The surface that this binder covered was a stretch of loop on a TsaA-like domain-containing protein from Desulfurococcales. It offered phenylalanine rings, prolines and a valine, with charged side chains scattered among them. Against it lay an 81-residue minibinder. Every structure and outcome I describe was predicted by computer, and none was measured in an experiment.

Here is the target's sequence: MNFVCNAIGYVRRREELRAVKGKEEVFREGDELRSKEATIELLKEYCDGLDGIERGSLIWVIWYAHLSKDKPIKVHPFHDERFPEVGVFATRSPARPNPIGLSLCYVIDKVDCCLKVLGLDAVDSTPVLDIKLYSGGLDDPRELLKLVRRK

And here is the binder we started from: GLEELLEKLVEMIEEGEENEKIIKALKHFKKELEKEGVTEKNLKRYFRELYAAAMQEGNPEILDAIGDVYKEVLEKIRKRQ

In silico complex, binder last:
């Protein structure tokens, strides 16, 4: 079964923050992209969807790694052979069957149809598929762990 | 045994013990792995468990140490052949 998703916006970054390794994405702990500002620029028809997202909000940004070509089932974590191959779903690698990225981001500012954020590890011009507000009730694992540890 | 050391090391990572203690325990585990001549298959299984624990805890220093130890032990095993 195939389905179609449309980008709601795009990641915008300053030129000096472009990926330095061409088509390869190399992630390690302390990735500099996550600590640098990115702008999510929404298409005008989706702009009102930002109502209720403000400076200080935590959001999930769902994006498509449009530059990722390989769709493996097993990968070396971090594209690093110092780790044995694991199943791709045990990783956050964008090299996967459907290269959907997921980043928890902090909203620094909202101006017009744009969000300035920290925590986004997508490169410039990455299409954004969706934004969801972080919810402690849904996203904090403590409620789920109570079900597993229930006496 | 190796399984008991692995289990303790995973527990230390999951409980968020100090990185110095975890690294010390990891170095002890490395020494025992090299001594006993672990198979490549078992080495991969052990380090998948360590990776999963460190990844869930979000501990980049420990993830880096795990990778270094895996590489070093793997190279040593392959040289014995």
């Amino acid at each position: 079964m195939n389905f179609v998703c449309n980008a709601i916006g795009y990641v915008r970054r300053r030129e000096e923050l472009r990926a330095v390794k061409g088509k390869e994405e190399v992630f390690r702990e302390g990735d500099e992209l996550r600590s640098k500002e990115a702008t999510i620029e929404l298409l005008k028809e989706y702009c009102d969807g930002l109502d209720g997202i403000e400076r200080g909000s935590l959001i999930w940004v769902i994006w498509y790694a449009h530059l990722s070509k390989d769709k493996p089932i097993k990968v070396h974590p971090f594209h690093d052979e110092r780790f044995p191959e694991v199943g791709v779903f045990a990783t956050r690698s964008p090299a996967r069957p459907n290269p959907i990225g997921l980043s928890l981001c902090y909203v620094i500012d909202k101006v017009d149809c744009c969000l300035k954020v920290l925590g986004l590890d997508a490169v410039d011009s990455t299409p954004v598929l969706d934004i969801k507000l972080y919810s402690g009730g849904l996203d904090d694992p403590r409620e789920l762990l109570k079900l597993v540890r229930r006496k | 045994g190796l399984e008991e050391l692995l289990e303790k090391l995973v527990e230390m990572i999951e409980e968020g013990e100090e990185n110095e203690k975890i690294i010390k325990a990891l170095k002890h585990f490395k020494k025992e792995l090299e001594k006993e001549g672990v198979t490549e298959k078992n080495l991969k299984r052990y380090f998948r468990e360590l990776y999963a624990a460190a990844m869930q805890e979000g501990n980049p220093e420990i993830l880096d140490a795990i990778g270094d130890v895996y590489k070093e032990v793997l190279e040593k095993i392959r040289k014995r052949q």

The binder met the target with its third and fourth helices. From the third, Lys44, Phe47, Arg48, Tyr51 and Met55 lay along the target's Pro77, Phe78, Phe83, Pro84 and Val86. From the fourth, Leu63 touched the target's Phe78, while Asp64, Asp68, Tyr70 and Lys71 gathered around its Arg82. Each candidate was made from the best design up to that point, which I will call the working design, and compared with it. The swaps were always in the binder.

We began with three swaps together: lysine 44 to arginine, phenylalanine 47 to glutamine and leucine 63 to tyrosine. Lys44 and Phe47 had rested against the target's Pro84, and Leu63 against its Phe78. By the score, this candidate was far inferior, and the starting design stayed. The prediction could not place the binder reliably, so there were no new contacts to read. Losing a ring beside the proline or crowding position 63 might have been responsible, but the swaps could not be separated.

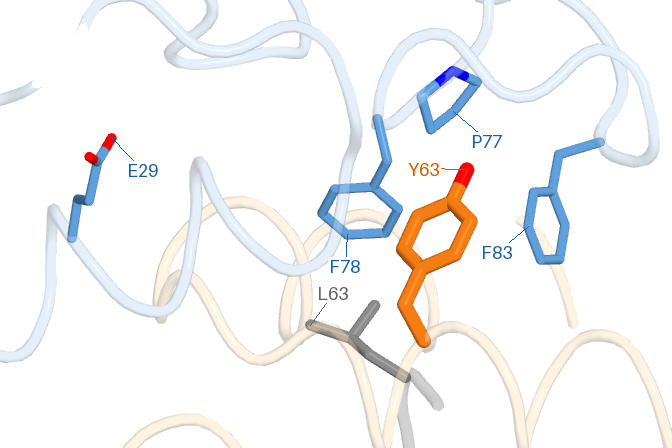
Leucine 63 to tyrosine, with the old side chain in gray, the new one in orange, and the target's Glu29, Pro77, Phe78 and Phe83 in blue. The close-ups each come from a single predicted structure, whose polar contacts are dashed; some don't hold up in repeat predictions, and the text doesn't count them.

The next candidate changed lysine 71 to serine, on the fourth helix, where the lysine had leaned against the target's Arg82. It proved superior by the score and became the working design. Serine still touched Arg82. A plausible reading is that a long, positive side chain had been an awkward neighbor for the arginine, and a small neutral one relieved that.

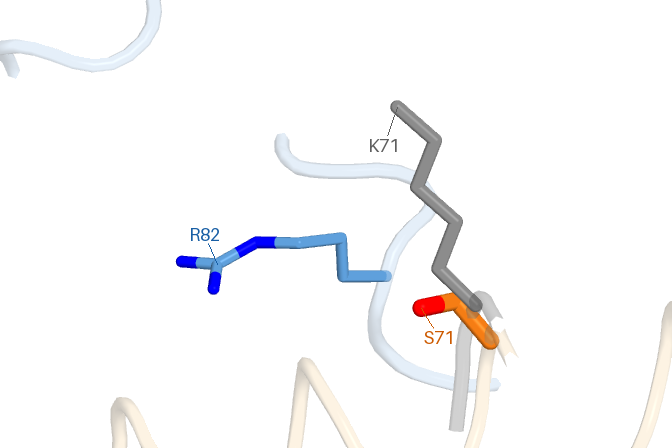
Lysine 71 to serine, beside the target's Arg82.

Then came leucine 63 to valine. In the working design, this leucine touched the target's Phe78 and Phe83. The score put the candidate far below the working design. Valine still reached both rings, but the binder's Tyr51 lost its hydrogen bond to the backbone of the target's Ala90. Perhaps the shorter, branched side chain filled the space less well and let the helices shift.

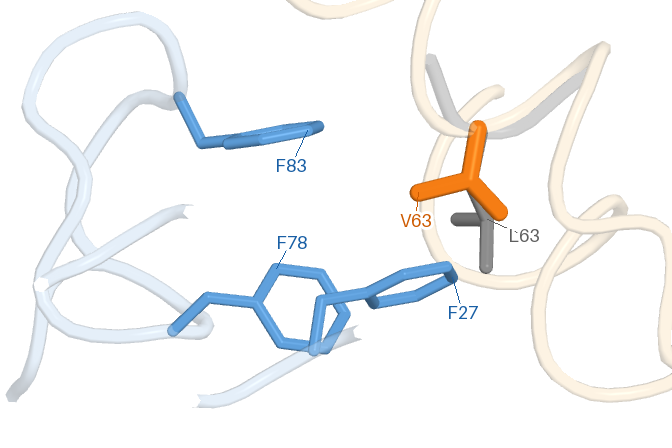
Leucine 63 to valine, with the target's Phe27, Phe78 and Phe83.

Another candidate combined arginine 48 to proline, leucine 63 to glutamine and aspartate 68 to serine. Arg48 had hydrogen-bonded to the backbone of the target's Glu85 and touched its Val86, while lying near the like charge of its Lys74. Leu63 had met the target's phenylalanines, and Asp68 had formed a salt bridge with Arg82. The result was far inferior by the score, with no dependable placement of the binder. Proline disrupts helices and glutamine is a poor partner for a greasy patch, though no single swap could be blamed.

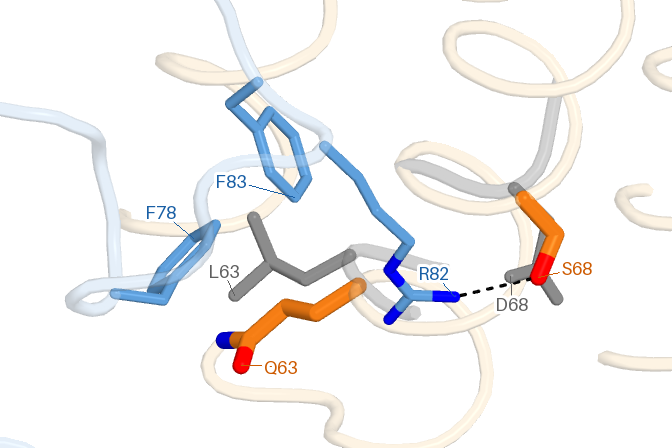
Leucine 63 to glutamine and aspartate 68 to serine, near the target's Phe78, Arg82 and Phe83.

We then saw arginine 48 to histidine, at that same third-helix position beside the target's Glu85 and Val86. This candidate came out far inferior by the score. Histidine kept the backbone hydrogen bond and was clear of the target's Lys74, but it no longer touched Val86. Elsewhere, the binder's Tyr51 lost the target's Phe78, Tyr70 lost Arg82, and Lys44 now lay near the positive Lys74. The arginine's long stem seems to have helped seat the helix in a way the hydrogen bond alone could not.

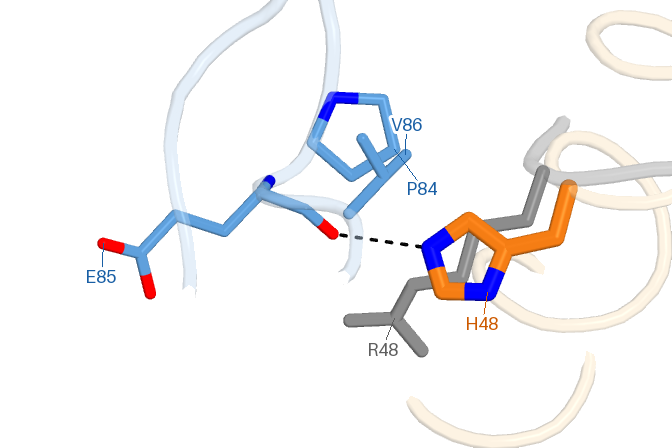
Arginine 48 to histidine, with the target's Pro84, Glu85 and Val86.

Next, three aromatic residues changed at once: phenylalanine 47 to valine, tyrosine 51 to phenylalanine and tyrosine 70 to histidine. Phe47 had touched the target's Pro84, and Tyr70 its Arg82, Phe83 and Pro84. Tyr51 had nestled among Pro77, Phe78, Phe83, Val86 and Ala90, hydrogen-bonding to that alanine's backbone. By the score, the combination was far inferior. Val47 still met Pro84, but Phe51, lacking a hydroxyl, lost Ala90 altogether. His70 gained a hydrogen bond to the backbone of Arg82 and let go of Phe83. Any of these changes could have loosened the fit.

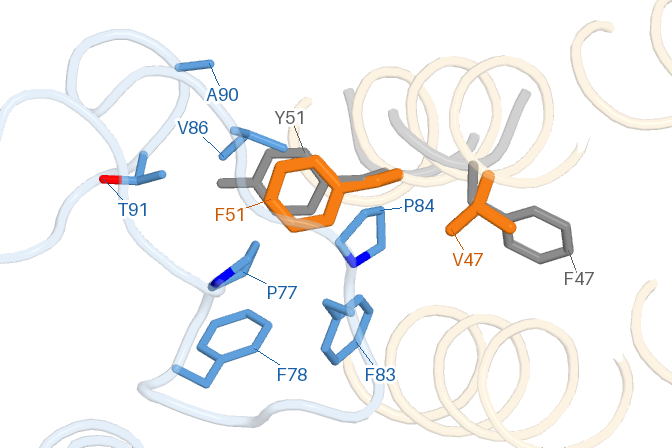
Tyrosine 51 to phenylalanine and phenylalanine 47 to valine, among the target's Pro77, Phe78, Phe83, Pro84, Val86, Ala90 and Thr91.

The following swap was aspartate 68 to asparagine, where the aspartate had made a salt bridge with the target's Arg82. The score was essentially unchanged, and the working design stayed. Asparagine hydrogen-bonded to the same arginine. Apparently a neutral polar partner was enough here, perhaps because the binder's Asp64 still supplied a negative charge.

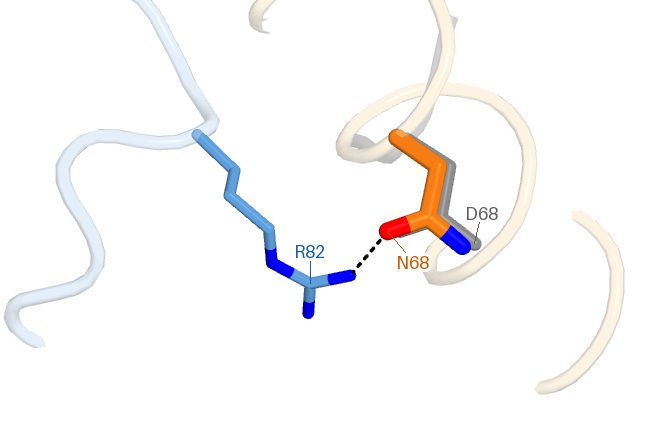
Aspartate 68 to asparagine, next to the target's Arg82.

After that we had lysine 79 to alanine, near the end of the fourth helix, where the lysine had no lasting contact with the target. The candidate was level with the working design by the score and was not kept. Alanine made no steady contact either, which fits the result. The binder's Met55 lost its contact with the target's Phe78, at no evident cost.

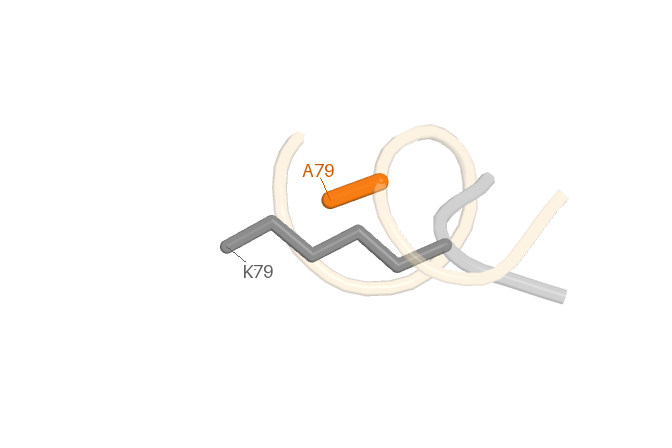
Lysine 79 to alanine, with no target residue close enough to be drawn.

Now consider leucine 63 to phenylalanine, at the position facing the target's Phe78 and Phe83. It was far inferior by the score, and the binder could no longer be positioned with confidence. A ring among rings can look attractive, but this one may have been too bulky. With valine also faring badly, the site seemed to select for shape as well as greasiness.

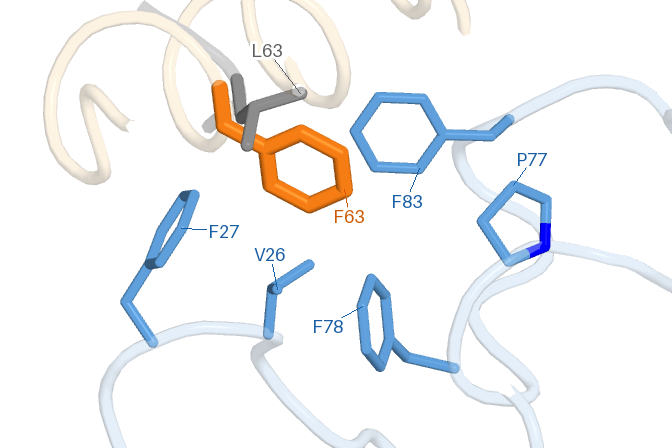
Leucine 63 to phenylalanine, with the target's Val26, Phe27, Pro77, Phe78 and Phe83.

The next swap took serine 71 to alanine, the serine having been in contact with the target's Arg82. The score rated the two about equal, so serine remained. Alanine touched Arg82 as well. This suggested that the earlier gain came from shedding lysine's bulk or charge, and owed little to serine's hydroxyl.

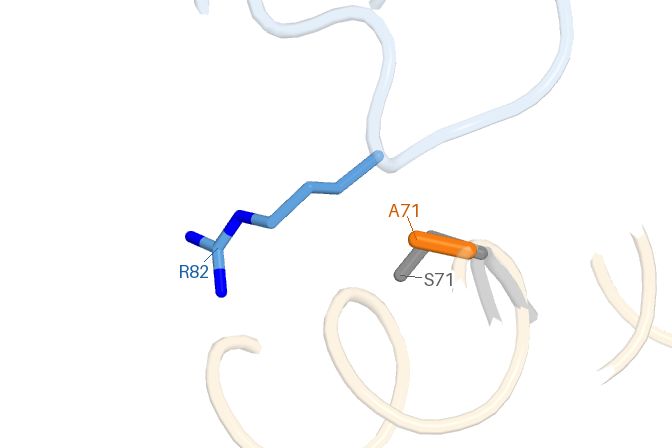
Serine 71 to alanine, beside the target's Arg82.

On the third helix came methionine 55 to phenylalanine. In the working design, the methionine lay against the target's Phe78 and Arg92. This candidate was superior by the score, and it took over as the working design. Phenylalanine kept both partners, and the binder's Ile66 gained a contact with the target's Phe83. A flat, rigid ring probably fitted between an aromatic neighbor and an arginine better than a flexible methionine had.

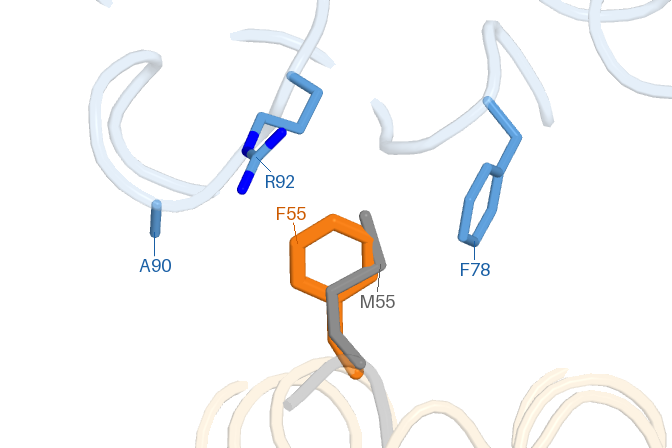
Methionine 55 to phenylalanine, with the target's Phe78, Ala90 and Arg92.

We moved to the first helix for leucine 9 to valine, where the leucine had no regular contact with the target. By the score, it made no real difference, and leucine stayed. Valine was likewise out of contact, and the fold presumably tolerated the smaller side chain.

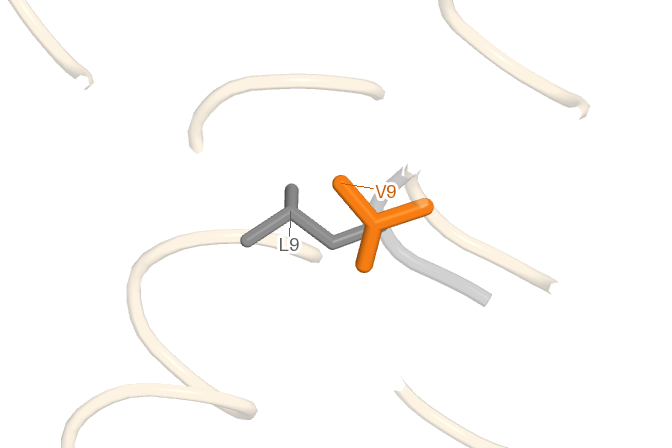
Leucine 9 to valine, with no target residue near enough to appear.

Then there was phenylalanine 47 to isoleucine, where the ring had rested on the target's Pro84. The score judged this candidate inferior. Isoleucine still touched the proline, so the contacts alone did not explain the drop. Aromatic faces stack well on proline rings, and a branched side chain may have covered it less well.

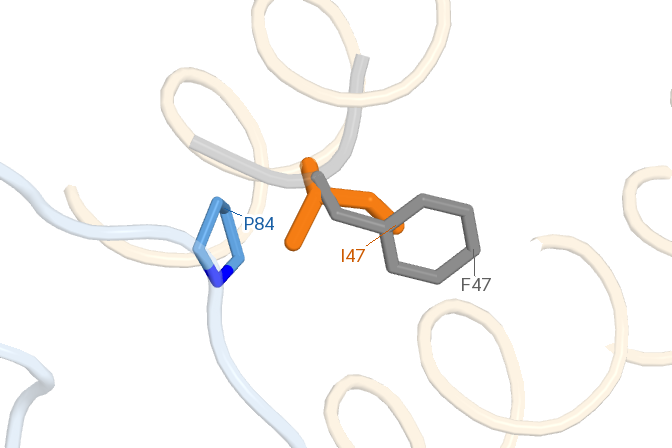
Phenylalanine 47 to isoleucine, against the target's Pro84.

The next candidate carried aspartate 64 to phenylalanine. Asp64 had held the target's Arg82 through a salt bridge and a hydrogen bond from its own backbone. The outcome was far inferior by the score. The ring found the target's Glu24, Phe27, Phe78 and Phe83, and the binder's Pro60 and Leu63 also reached Phe27. But both links to Arg82 vanished, while Tyr51 lost Phe78 and Ile66 lost Phe83. The new greasy contacts apparently could not make up for a lost polar anchor and a disturbed fit.

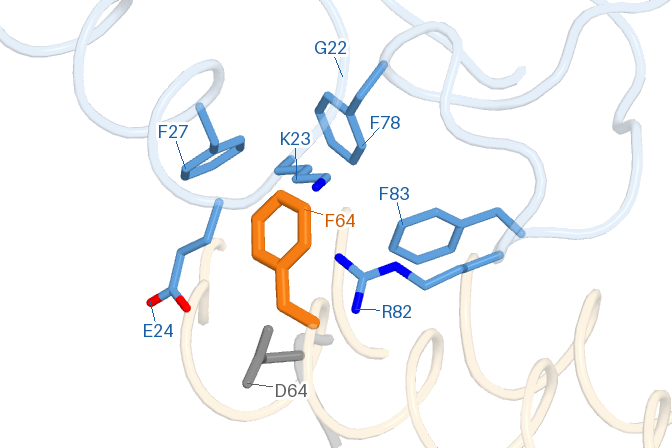
Aspartate 64 to phenylalanine, with the target's Gly22, Lys23, Glu24, Phe27, Phe78, Arg82 and Phe83.

Aspartate 68 to asparagine came up again, now with Phe55 in place and the aspartate still salt-bridged to the target's Arg82. The score showed no appreciable change, and aspartate was retained. As before, a hydrogen bond replaced the salt bridge. Of the two aspartates beside that arginine, this one appeared able to give up its charge.

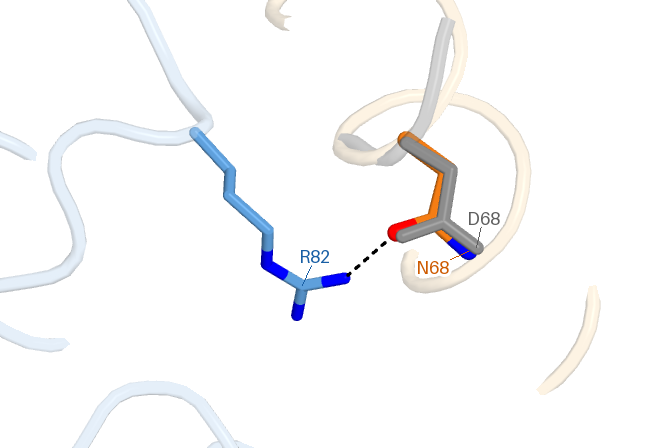
Aspartate 68 to asparagine, shown with the target's Arg82.

Next was leucine 63 to proline, the leucine here touching the target's Phe78. The candidate fell far below the working design by the score, and no trustworthy arrangement of the complex emerged. Proline lacks both leucine's reach and the backbone hydrogen that a helix relies on, so it probably spoiled the fit and strained the fourth helix.

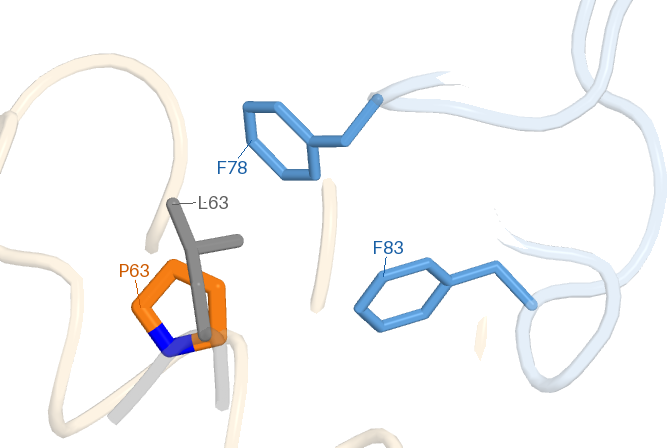
Leucine 63 to proline, near the target's Phe78 and Phe83.

Three swaps then arrived together: lysine 41 to glutamate and alanine 52 to leucine on the third helix, and isoleucine 62 to alanine on the fourth. None of the old residues had a steady contact with the target. By the score, this candidate was superior, and it became the working design with all three. The new residues also stayed off the target, although the binder's Arg48 gained a contact with the target's Pro84. The helices may have settled differently, but the contacts explained little, and no one swap could take the credit.

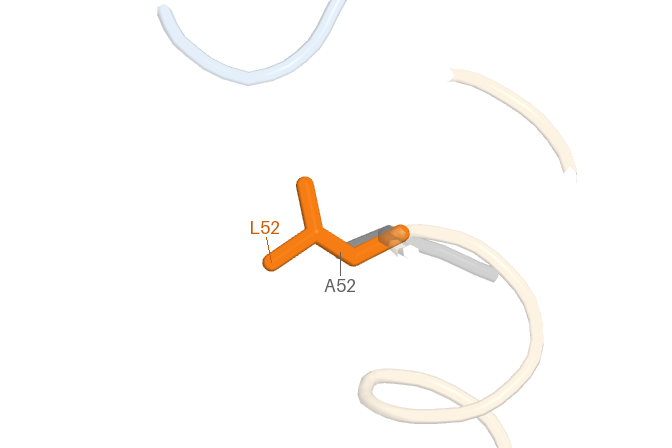
Alanine 52 to leucine, with no target residue within drawing range.

We also had proline 60 to arginine, at the start of the fourth helix, where the proline made no persistent contact with the target. The score was about the same, and the swap was not carried forward. Arginine touched the target's Phe27 and formed a salt bridge with Asp31, but it also came near the positive Arg34. Attraction and repulsion may have roughly cancelled.

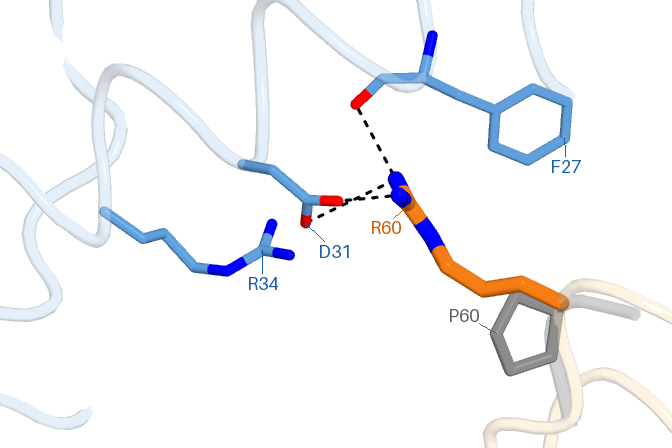
Proline 60 to arginine, with the target's Phe27, Asp31 and Arg34.

The best design overall therefore carried Glu41, Leu52, Phe55, Ala62 and Ser71. It was far superior to the starting design by the score, and its interface was predicted with confidence.

Its sequence was: GLEELLEKLVEMIEEGEENEKIIKALKHFKKELEKEGVTEENLKRYFRELYLAAFQEGNPEALDAIGDVYSEVLEKIRKRQ

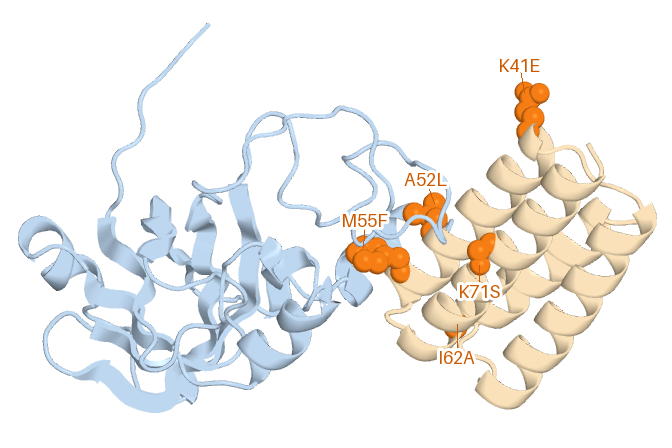
The whole final complex, with the target in pale blue, the binder in pale orange, and side chains that differ from the start as orange spheres.

So what did this target want from a binder? The predictions favored a close, largely aromatic fit over its loop. That meant phenylalanine at binder position 55 against the target's Phe78 and Arg92, phenylalanine at 47 on Pro84, and leucine at 63 beside Phe78 and Phe83. They favored a long arginine at 48, reaching Val86 and the backbone of Glu85. Tyr51, with its hydrogen bond to Ala90, and Tyr70 also carried much of the modelled interface, and Lys44 touched Pro84, though none of these was changed alone.

Around the target's Arg82, the predictions favored aspartate at binder position 64, either aspartate or asparagine at 68, and a small neutral residue, serine or alanine, at 71. They argued against lysine at 71, a bulky ring at 64, histidine at 48, isoleucine at 47, and a smaller, larger or helix-breaking replacement for Leu63. New contacts out toward the target's Phe27 brought no predicted gain, while residues off the interface could still matter, as the joint swaps at 41, 52 and 62 showed.